# Nanobody substitutions against a bacterial thioredoxin family protein

A leucine in a surface loop of the target, a bacterial thioredoxin family protein, lay where the starting nanobody's CDR1, framework and CDR3 came together.

Target: MLKIQVVGSGCPSCQKLEAVCREIVSENQMEAEIEKITDFHQFADLGILLTPGLLINGKVASMGKIPVKATIKSWLDAANQ

Starting nanobody: EVQLVESGGGLVQPGGSLTLSCAASGFTYTPKALAWYRQAPGKKRELVAGISIDGRTDYMDSVKGRFTISRDNAKNSVYLQMNSLRAEDTAVYYCATPENFSDGGYGGGTTTILWGQGTLVTVSS

Predicted structure:
Amino acid sequence: MLKIQVVGSGCPSCQKLEAVCREIVSENQMEAEIEKITDFHQFADLGILLTPGLLINGKVASMGKIPVKATIKSWLDAANQ
Amino acid sequence: EVQLVESGGGLVQPGGSLTLSCAASGFTYTPKALAWYRQAPGKKRELVAGISIDGRTDYMDSVKGRFTISRDNAKNSVYLQMNSLRAEDTAVYYCATPENFSDGGYGGGTTTILWGQGTLVTVSS
């Protein structure tokens, strides 16, 4: 089961990143958990210096941007091996 | 050896201004993100401002409109312009960057944060 963490304070970019992740999971019928992390005190411990942040299975995949949907899917496919 | 060295801290009165600088040395690449954190005595370290390699910025709410982060990629430096300083801004300010970060997270290890030694900012009369 994939673990997807979306890090941010609830800003529009953070909401958009979460929505993109949910679309990919739903469209590809992936078994995944999506968690939102909004406590800014945790960001450095997770390795996030810019929001929105994206972690896949505990590893930072991106920060400070919303990656293209196909790129996120590629990362999720690789993590699902 | 990669290092982050902060400077520009000092004693300032409420309403005053300071510019913090952070020089990154020993890097063989341009850091993808640079950030300022701060830690007041007895409190958890908190994100103040961050800036990406392409100049996108992020700020904690309490400093928006007062602080400005900027970077000079040619010098591998990051700056924090602090205006309208308040007593609550008193803290040790740390420069930070993700060590060995690559998009997608598939470099074998967890992303770790490289921290500077810190520069003290005291806002007091």

That leucine was target L49. Each step was compared with the baseline, the best design up to that point. All structures and outcomes came from computational prediction, and none was measured.

1. G107S put a serine in place of a CDR3 glycine that had no steady contact with the target. Predicted binding was about the same, and the baseline stood. The serine found no lasting partner either, which probably explains the indifference.

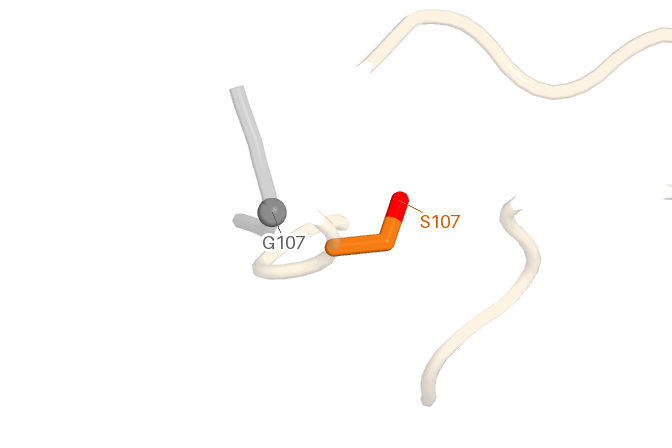
G107S, with no target residue near enough to draw; close-ups show the old side chain in gray, the new in orange and target residues in blue. The close-ups each come from a single predicted structure, whose polar contacts are dashed; the description keeps to bonds found in a majority of the models.

2. A96F enlarged a CDR3 alanine that only grazed target L49. The variant was a poorer predicted binder and was dropped. It could not be placed reliably on the target, so crowding by the ring near L49 is only a guess.

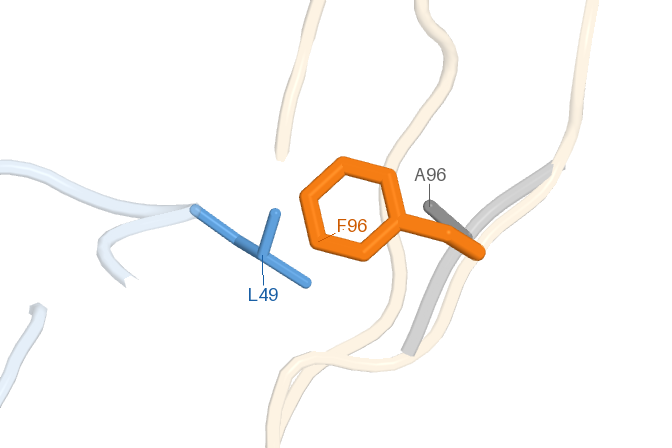
A96F laid onto the earlier pose, beside target L49.

3. F101V+D103S changed two CDR3 residues: the phenylalanine lay along target V60, A61, S62 and M63, and the aspartate formed a salt bridge with target K65. Together they made a poorer predicted binder. No dependable pose emerged; losing the ring, the charge or both could have been responsible.

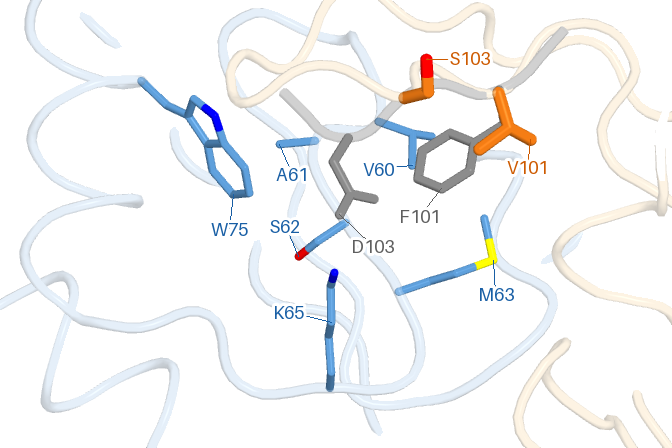
F101V+D103S with target V60, A61, S62, M63, K65 and W75.

4. G104Y replaced a CDR3 glycine whose backbone hydrogen-bonded to that of target A61. The result was an equivalent predicted binder, and glycine stayed. The tyrosine merely brushed target W75, while binder L47 gained packing on target F43 and binder T111 left target V60. Gains and losses may have cancelled.

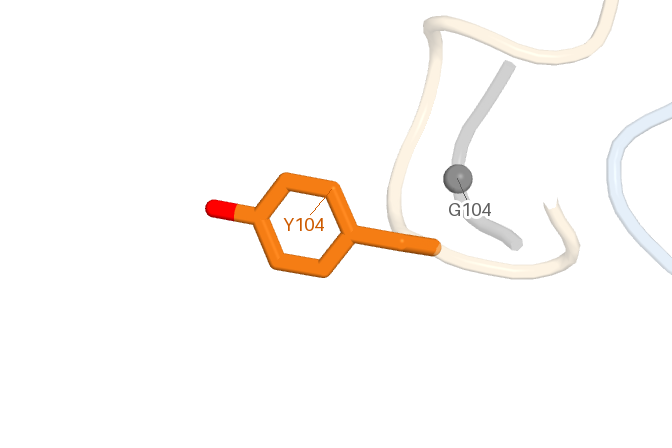
G104Y with the old binder laid onto the new pose and no target residue in drawing range.

5. A33Y introduced a ring in CDR1, where alanine just reached target L49, L50 and M63. Predicted binding hardly moved, so the starting design remained the baseline. The tyrosine packed against L50 and M63 and hydrogen-bonded to the M63 backbone; the contacts do not explain why this brought no benefit.

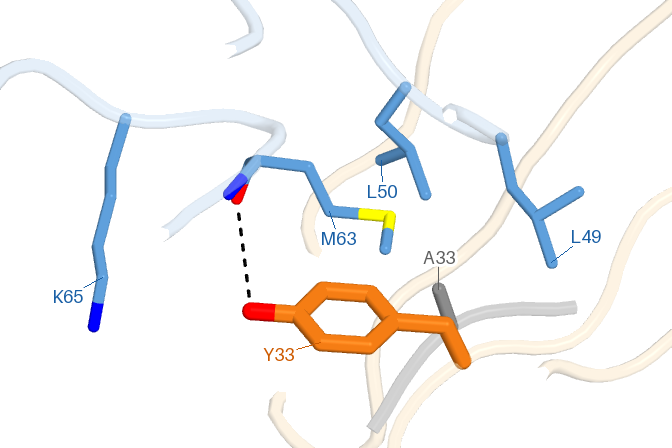
A33Y with target L49, L50, M63 and K65.

6. G104D+I113Y altered the glycine bonded to target A61 and a CDR3 isoleucine resting on target G47 and L49. This was a poorer predicted binder. Its placement was too uncertain to read contacts from, leaving a disturbed backbone and excess bulk as possible causes.

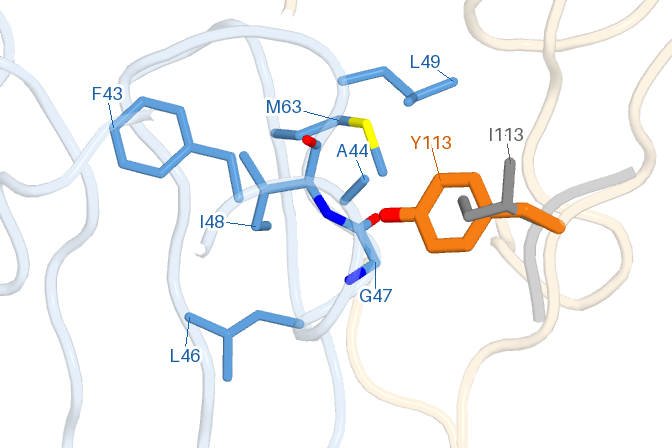
I113Y laid onto the earlier pose, among target residues including A44, G47 and L49.

7. P98V exchanged a CDR3 proline that sat against target L49 and M63. The variant was a better predicted binder and became the baseline. Valine kept both contacts; binder A33 settled onto L49 as binder Y37 came off it, and binder I113 reached target A44. Releasing proline's backbone constraint may have let the neighbours fit more closely.

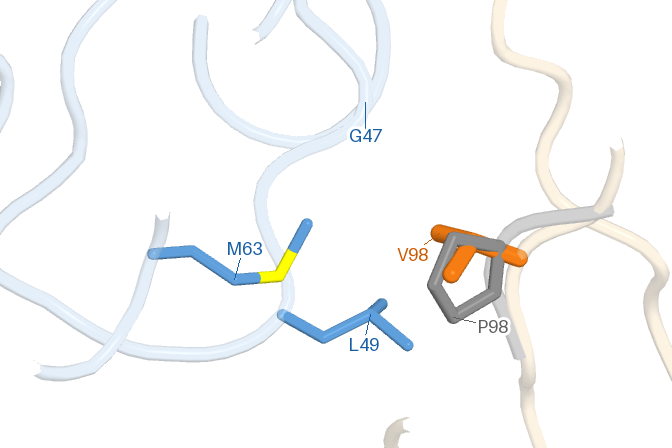
P98V with target G47, L49 and M63.

8. D103E+T111N lengthened the acid that paired with target K65 and leaned on target W75, and replaced a CDR3 threonine touching target V60. A better predicted binder resulted, and both substitutions were carried forward with V98. Glutamate retained the aspartate's partners, while asparagine packed against target K59 and V60 and hydrogen-bonded to the backbone of target G58 and V60. Those bonds plausibly helped, although the two contributions were not separated.

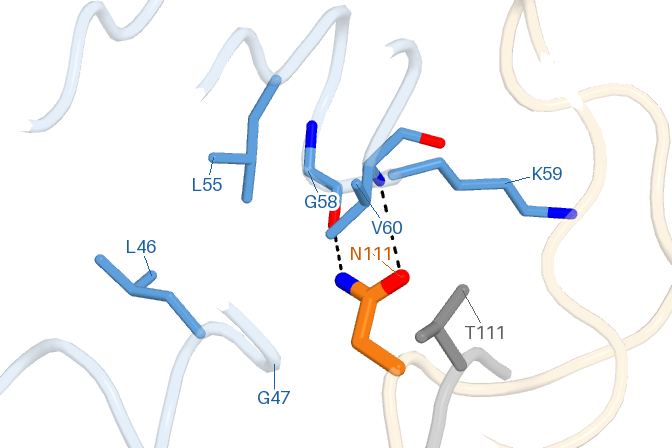
T111N with target L46, G47, L55, G58, K59 and V60.

9. A96G+I113V trimmed the alanine that grazed target L49 and the isoleucine now spanning target A44, G47 and L49. The pair gave a far poorer predicted binder. Valine held only L49, and binder Y37 lost its hydrogen bond to the A44 backbone while regaining L49. Reduced packing, a looser backbone at the glycine, or both could account for the drop.

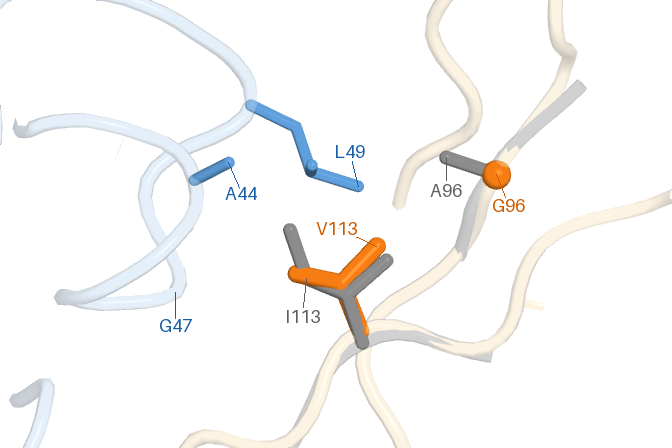
A96G+I113V with target A44, G47 and L49.

10. E103Q swapped the glutamate contacting target K65 and W75 for its amide. It was a poorer predicted binder, so glutamate stayed. Glutamine still lay against W75, but the salt bridge was gone, as was binder R56's contact with K65. Since the side chains are so alike in shape, the charge probably mattered.

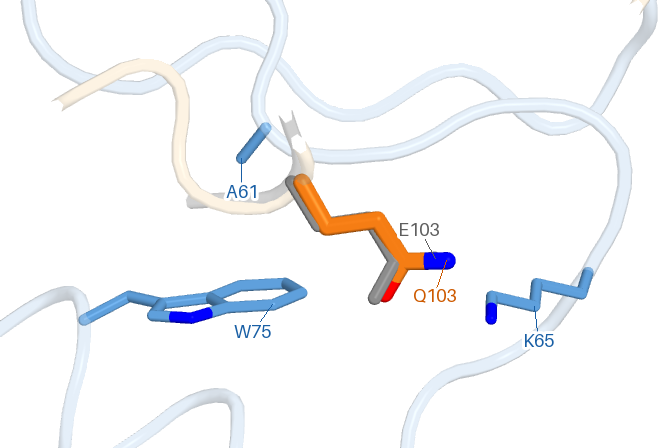
E103Q with target A61, K65 and W75.

11. V98Y+E103D enlarged the valine, by then on target G47 and L49, and shortened the acid at target K65 and W75. The combination was a poorer predicted binder. Tyrosine added target M63 and a hydrogen bond to the G47 backbone, but aspartate kept only the salt bridge, and binder F101 lost target A61 and S62. The new ring may have displaced F101, though the shorter acid could share the blame.

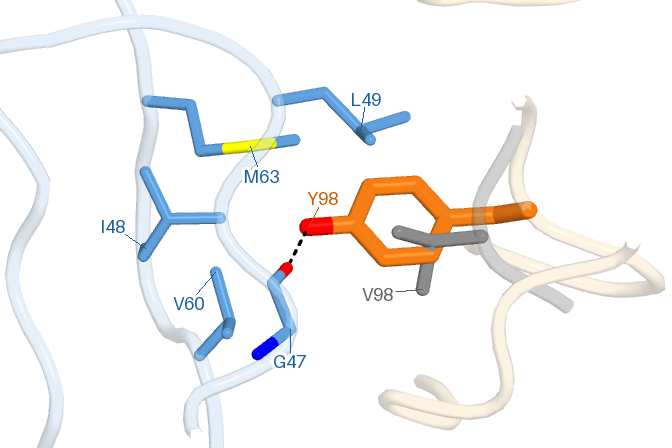
V98Y with target G47, I48, L49, V60 and M63.

12. G104Y was tried on the current baseline, where glycine still bonded to the target A61 backbone. It gave a poorer predicted binder. Tyrosine traded that bond for packing on target A79, and binder D58 in CDR2 lost its packing on target L50 and T51. Unlike in step 4, no gain elsewhere appeared to offset the losses.

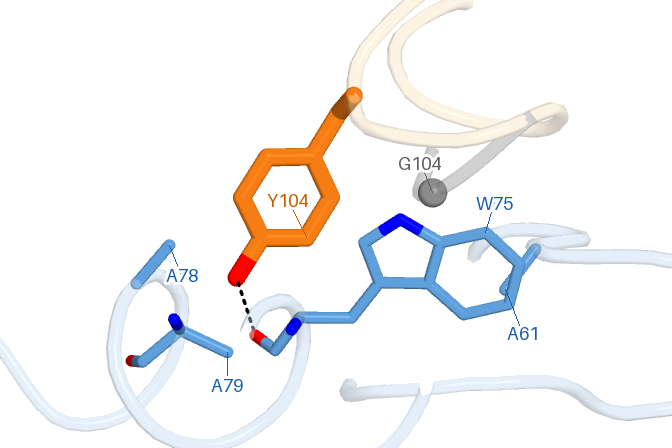
G104Y with target A61, W75, A78 and A79.

13. G104H+I113T replaced the same A61-bonded glycine along with the isoleucine covering target A44, G47 and L49. This was a far poorer predicted binder. Histidine only skimmed target W75, and threonine scarcely reached G47. Giving up the backbone bond and the hydrophobic packing at once probably outweighed the contacts gained elsewhere.

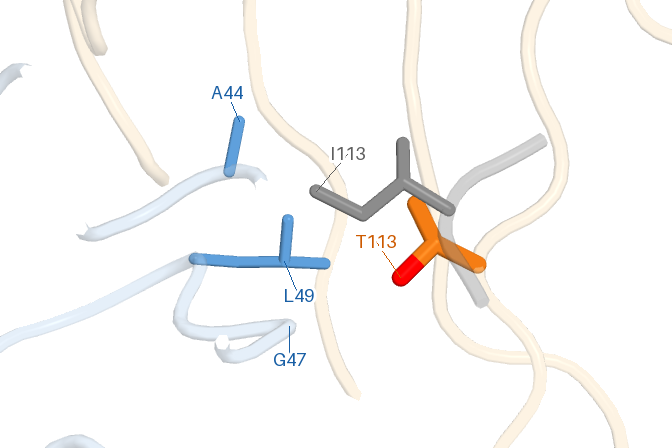
I113T with target A44, G47 and L49.

14. A33H changed the CDR1 alanine, which now rested on target L49. The variant was a far better predicted binder and became the baseline, retaining V98, E103 and N111. Histidine spread across target L49, L50 and M63 without altering other contacts. Filling space cannot be the whole story, given tyrosine's neutral result in step 5; the smaller ring may have fitted better, or the intervening substitutions may have prepared the site.

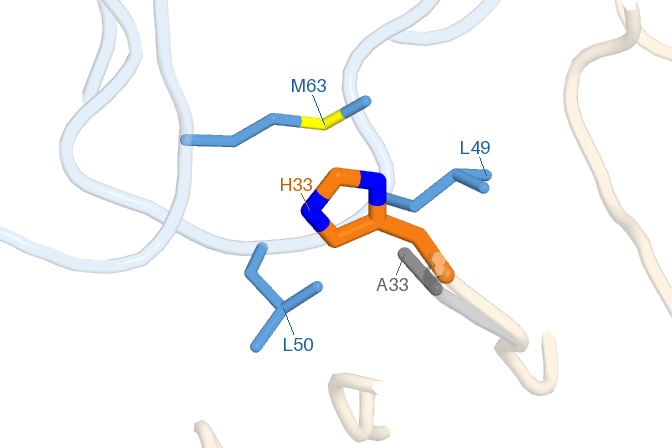
A33H with target L49, L50 and M63.

15. A35F+F101M added a ring where a CDR1 alanine met target L49, and removed the ring lying on target V60, A61 and M63. The outcome was a far poorer predicted binder. Without a trustworthy pose, crowding at L49 and loss of flat aromatic packing both remain conjectures.

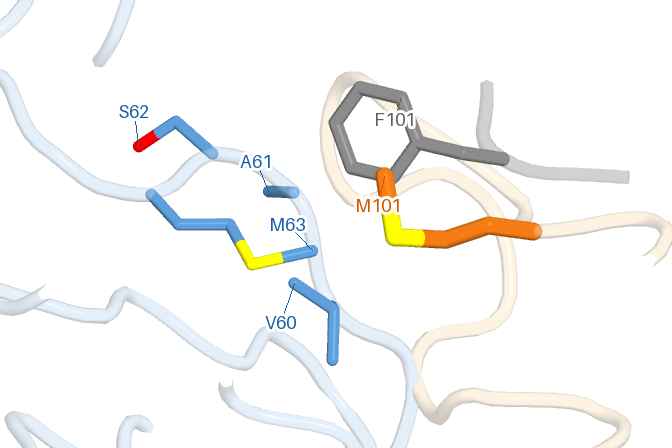
F101M laid onto the earlier pose, with target V60, A61, S62 and M63.

16. Y106L replaced a CDR3 tyrosine leaning on target W75 and A78. It was a comparable predicted binder, and the baseline kept tyrosine. Leucine made only glancing contact with A78, suggesting that packing on this target helix contributed little.

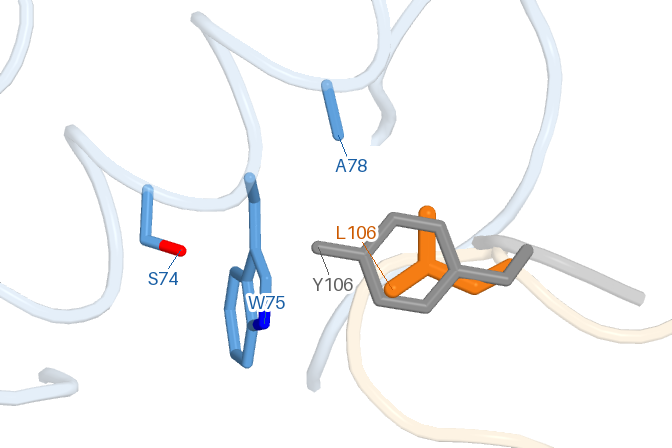
Y106L with target S74, W75 and A78.

17. G104D+N111Y altered the glycine paired with target A61 and the asparagine now hydrogen-bonded to the backbone of target L46, G58 and V60. They produced a far poorer predicted binder. Aspartate had no stable partner, while tyrosine touched V60 and bonded to the target G47 backbone instead. That bond was probably a poor exchange for the network lost at both positions.

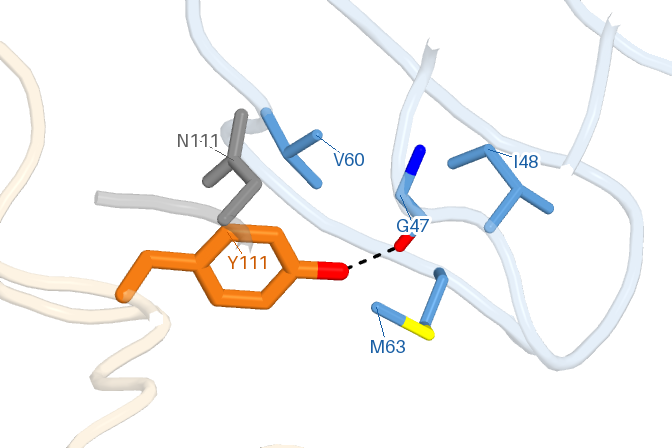
N111Y with target G47, I48, V60 and M63, the old binder laid onto the new pose.

18. G104D alone changed the glycine bonded to target A61, leaving binder N111 in place. This too was a far poorer predicted binder. The residue's backbone bonded to target W75 instead, and binder F101 also lost A61. The aspartate was thus enough for a large loss, perhaps because it pulled this part of CDR3 off the target strand.

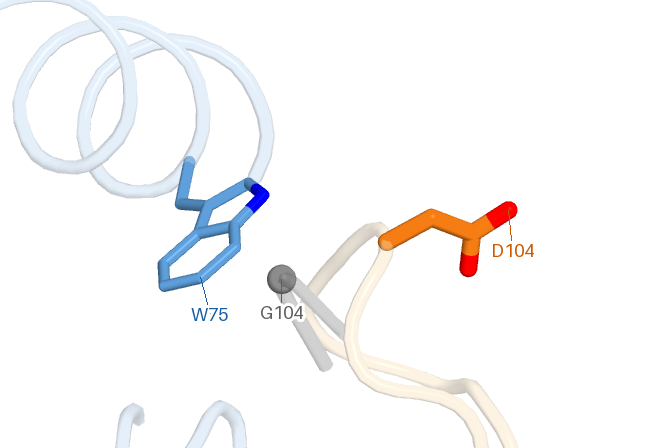
G104D with target W75, the old binder laid onto the new pose.

19. G104R+N111M put long side chains in place of the glycine bonded to target A61 and the asparagine bonded to target L46, G58 and V60. The variant was a far poorer predicted binder. Arginine barely met target W75, methionine lay on target G47 and V60 without hydrogen bonds, and binder G107 lost its backbone bond to target K59. Nonpolar contact apparently could not replace the polar ties.

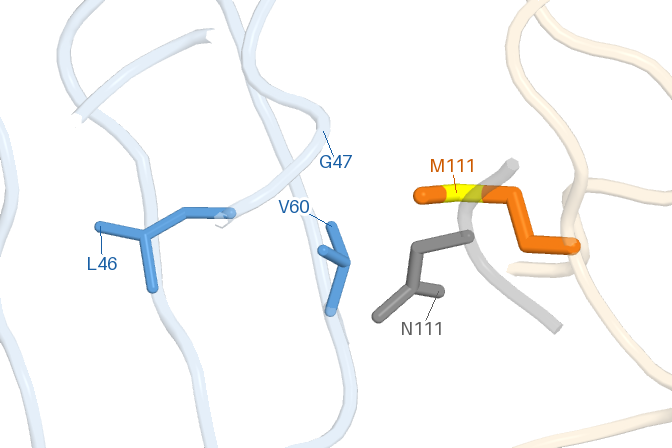
N111M with target L46, G47 and V60, the old binder laid onto the new pose.

The best design came from step 14 and carried A33H+P98V+D103E+T111N. It was a far better predicted binder than the start, with a confidently modelled interface.

Final nanobody: EVQLVESGGGLVQPGGSLTLSCAASGFTYTPKHLAWYRQAPGKKRELVAGISIDGRTDYMDSVKGRFTISRDNAKNSVYLQMNSLRAEDTAVYYCATVENFSEGGYGGGTNTILWGQGTLVTVSS

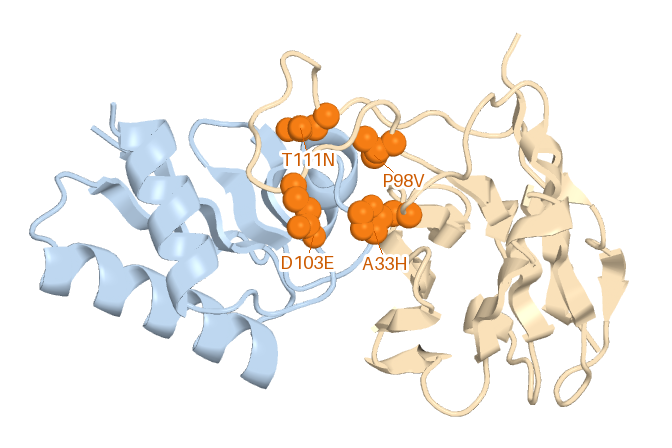
The final complex, with the target in pale blue, the binder in pale orange and side chains that differ from the start as orange spheres.

The predictions favor close, moderately sized packing around target L49: histidine at binder position 33, valine at 98 and isoleucine at 113, with alanines retained at 35 and 96. Along the target strand from K59 to M63 they favor an aromatic ring at binder position 101, glycine at 104 and a backbone-bonding amide at 111, together with an acid at 103 for target K65. The preferences at 35, 101, 111 and 113 rest only on paired substitutions. Binder Y37 and D58 also hydrogen-bonded to the target but were never varied, while 106 and 107 tolerated the changes tried.

The predictions argue against a bulky ring at binder position 96, a neutral residue at 103, and side chains at 104, where glycine's bond to target A61 was never bettered.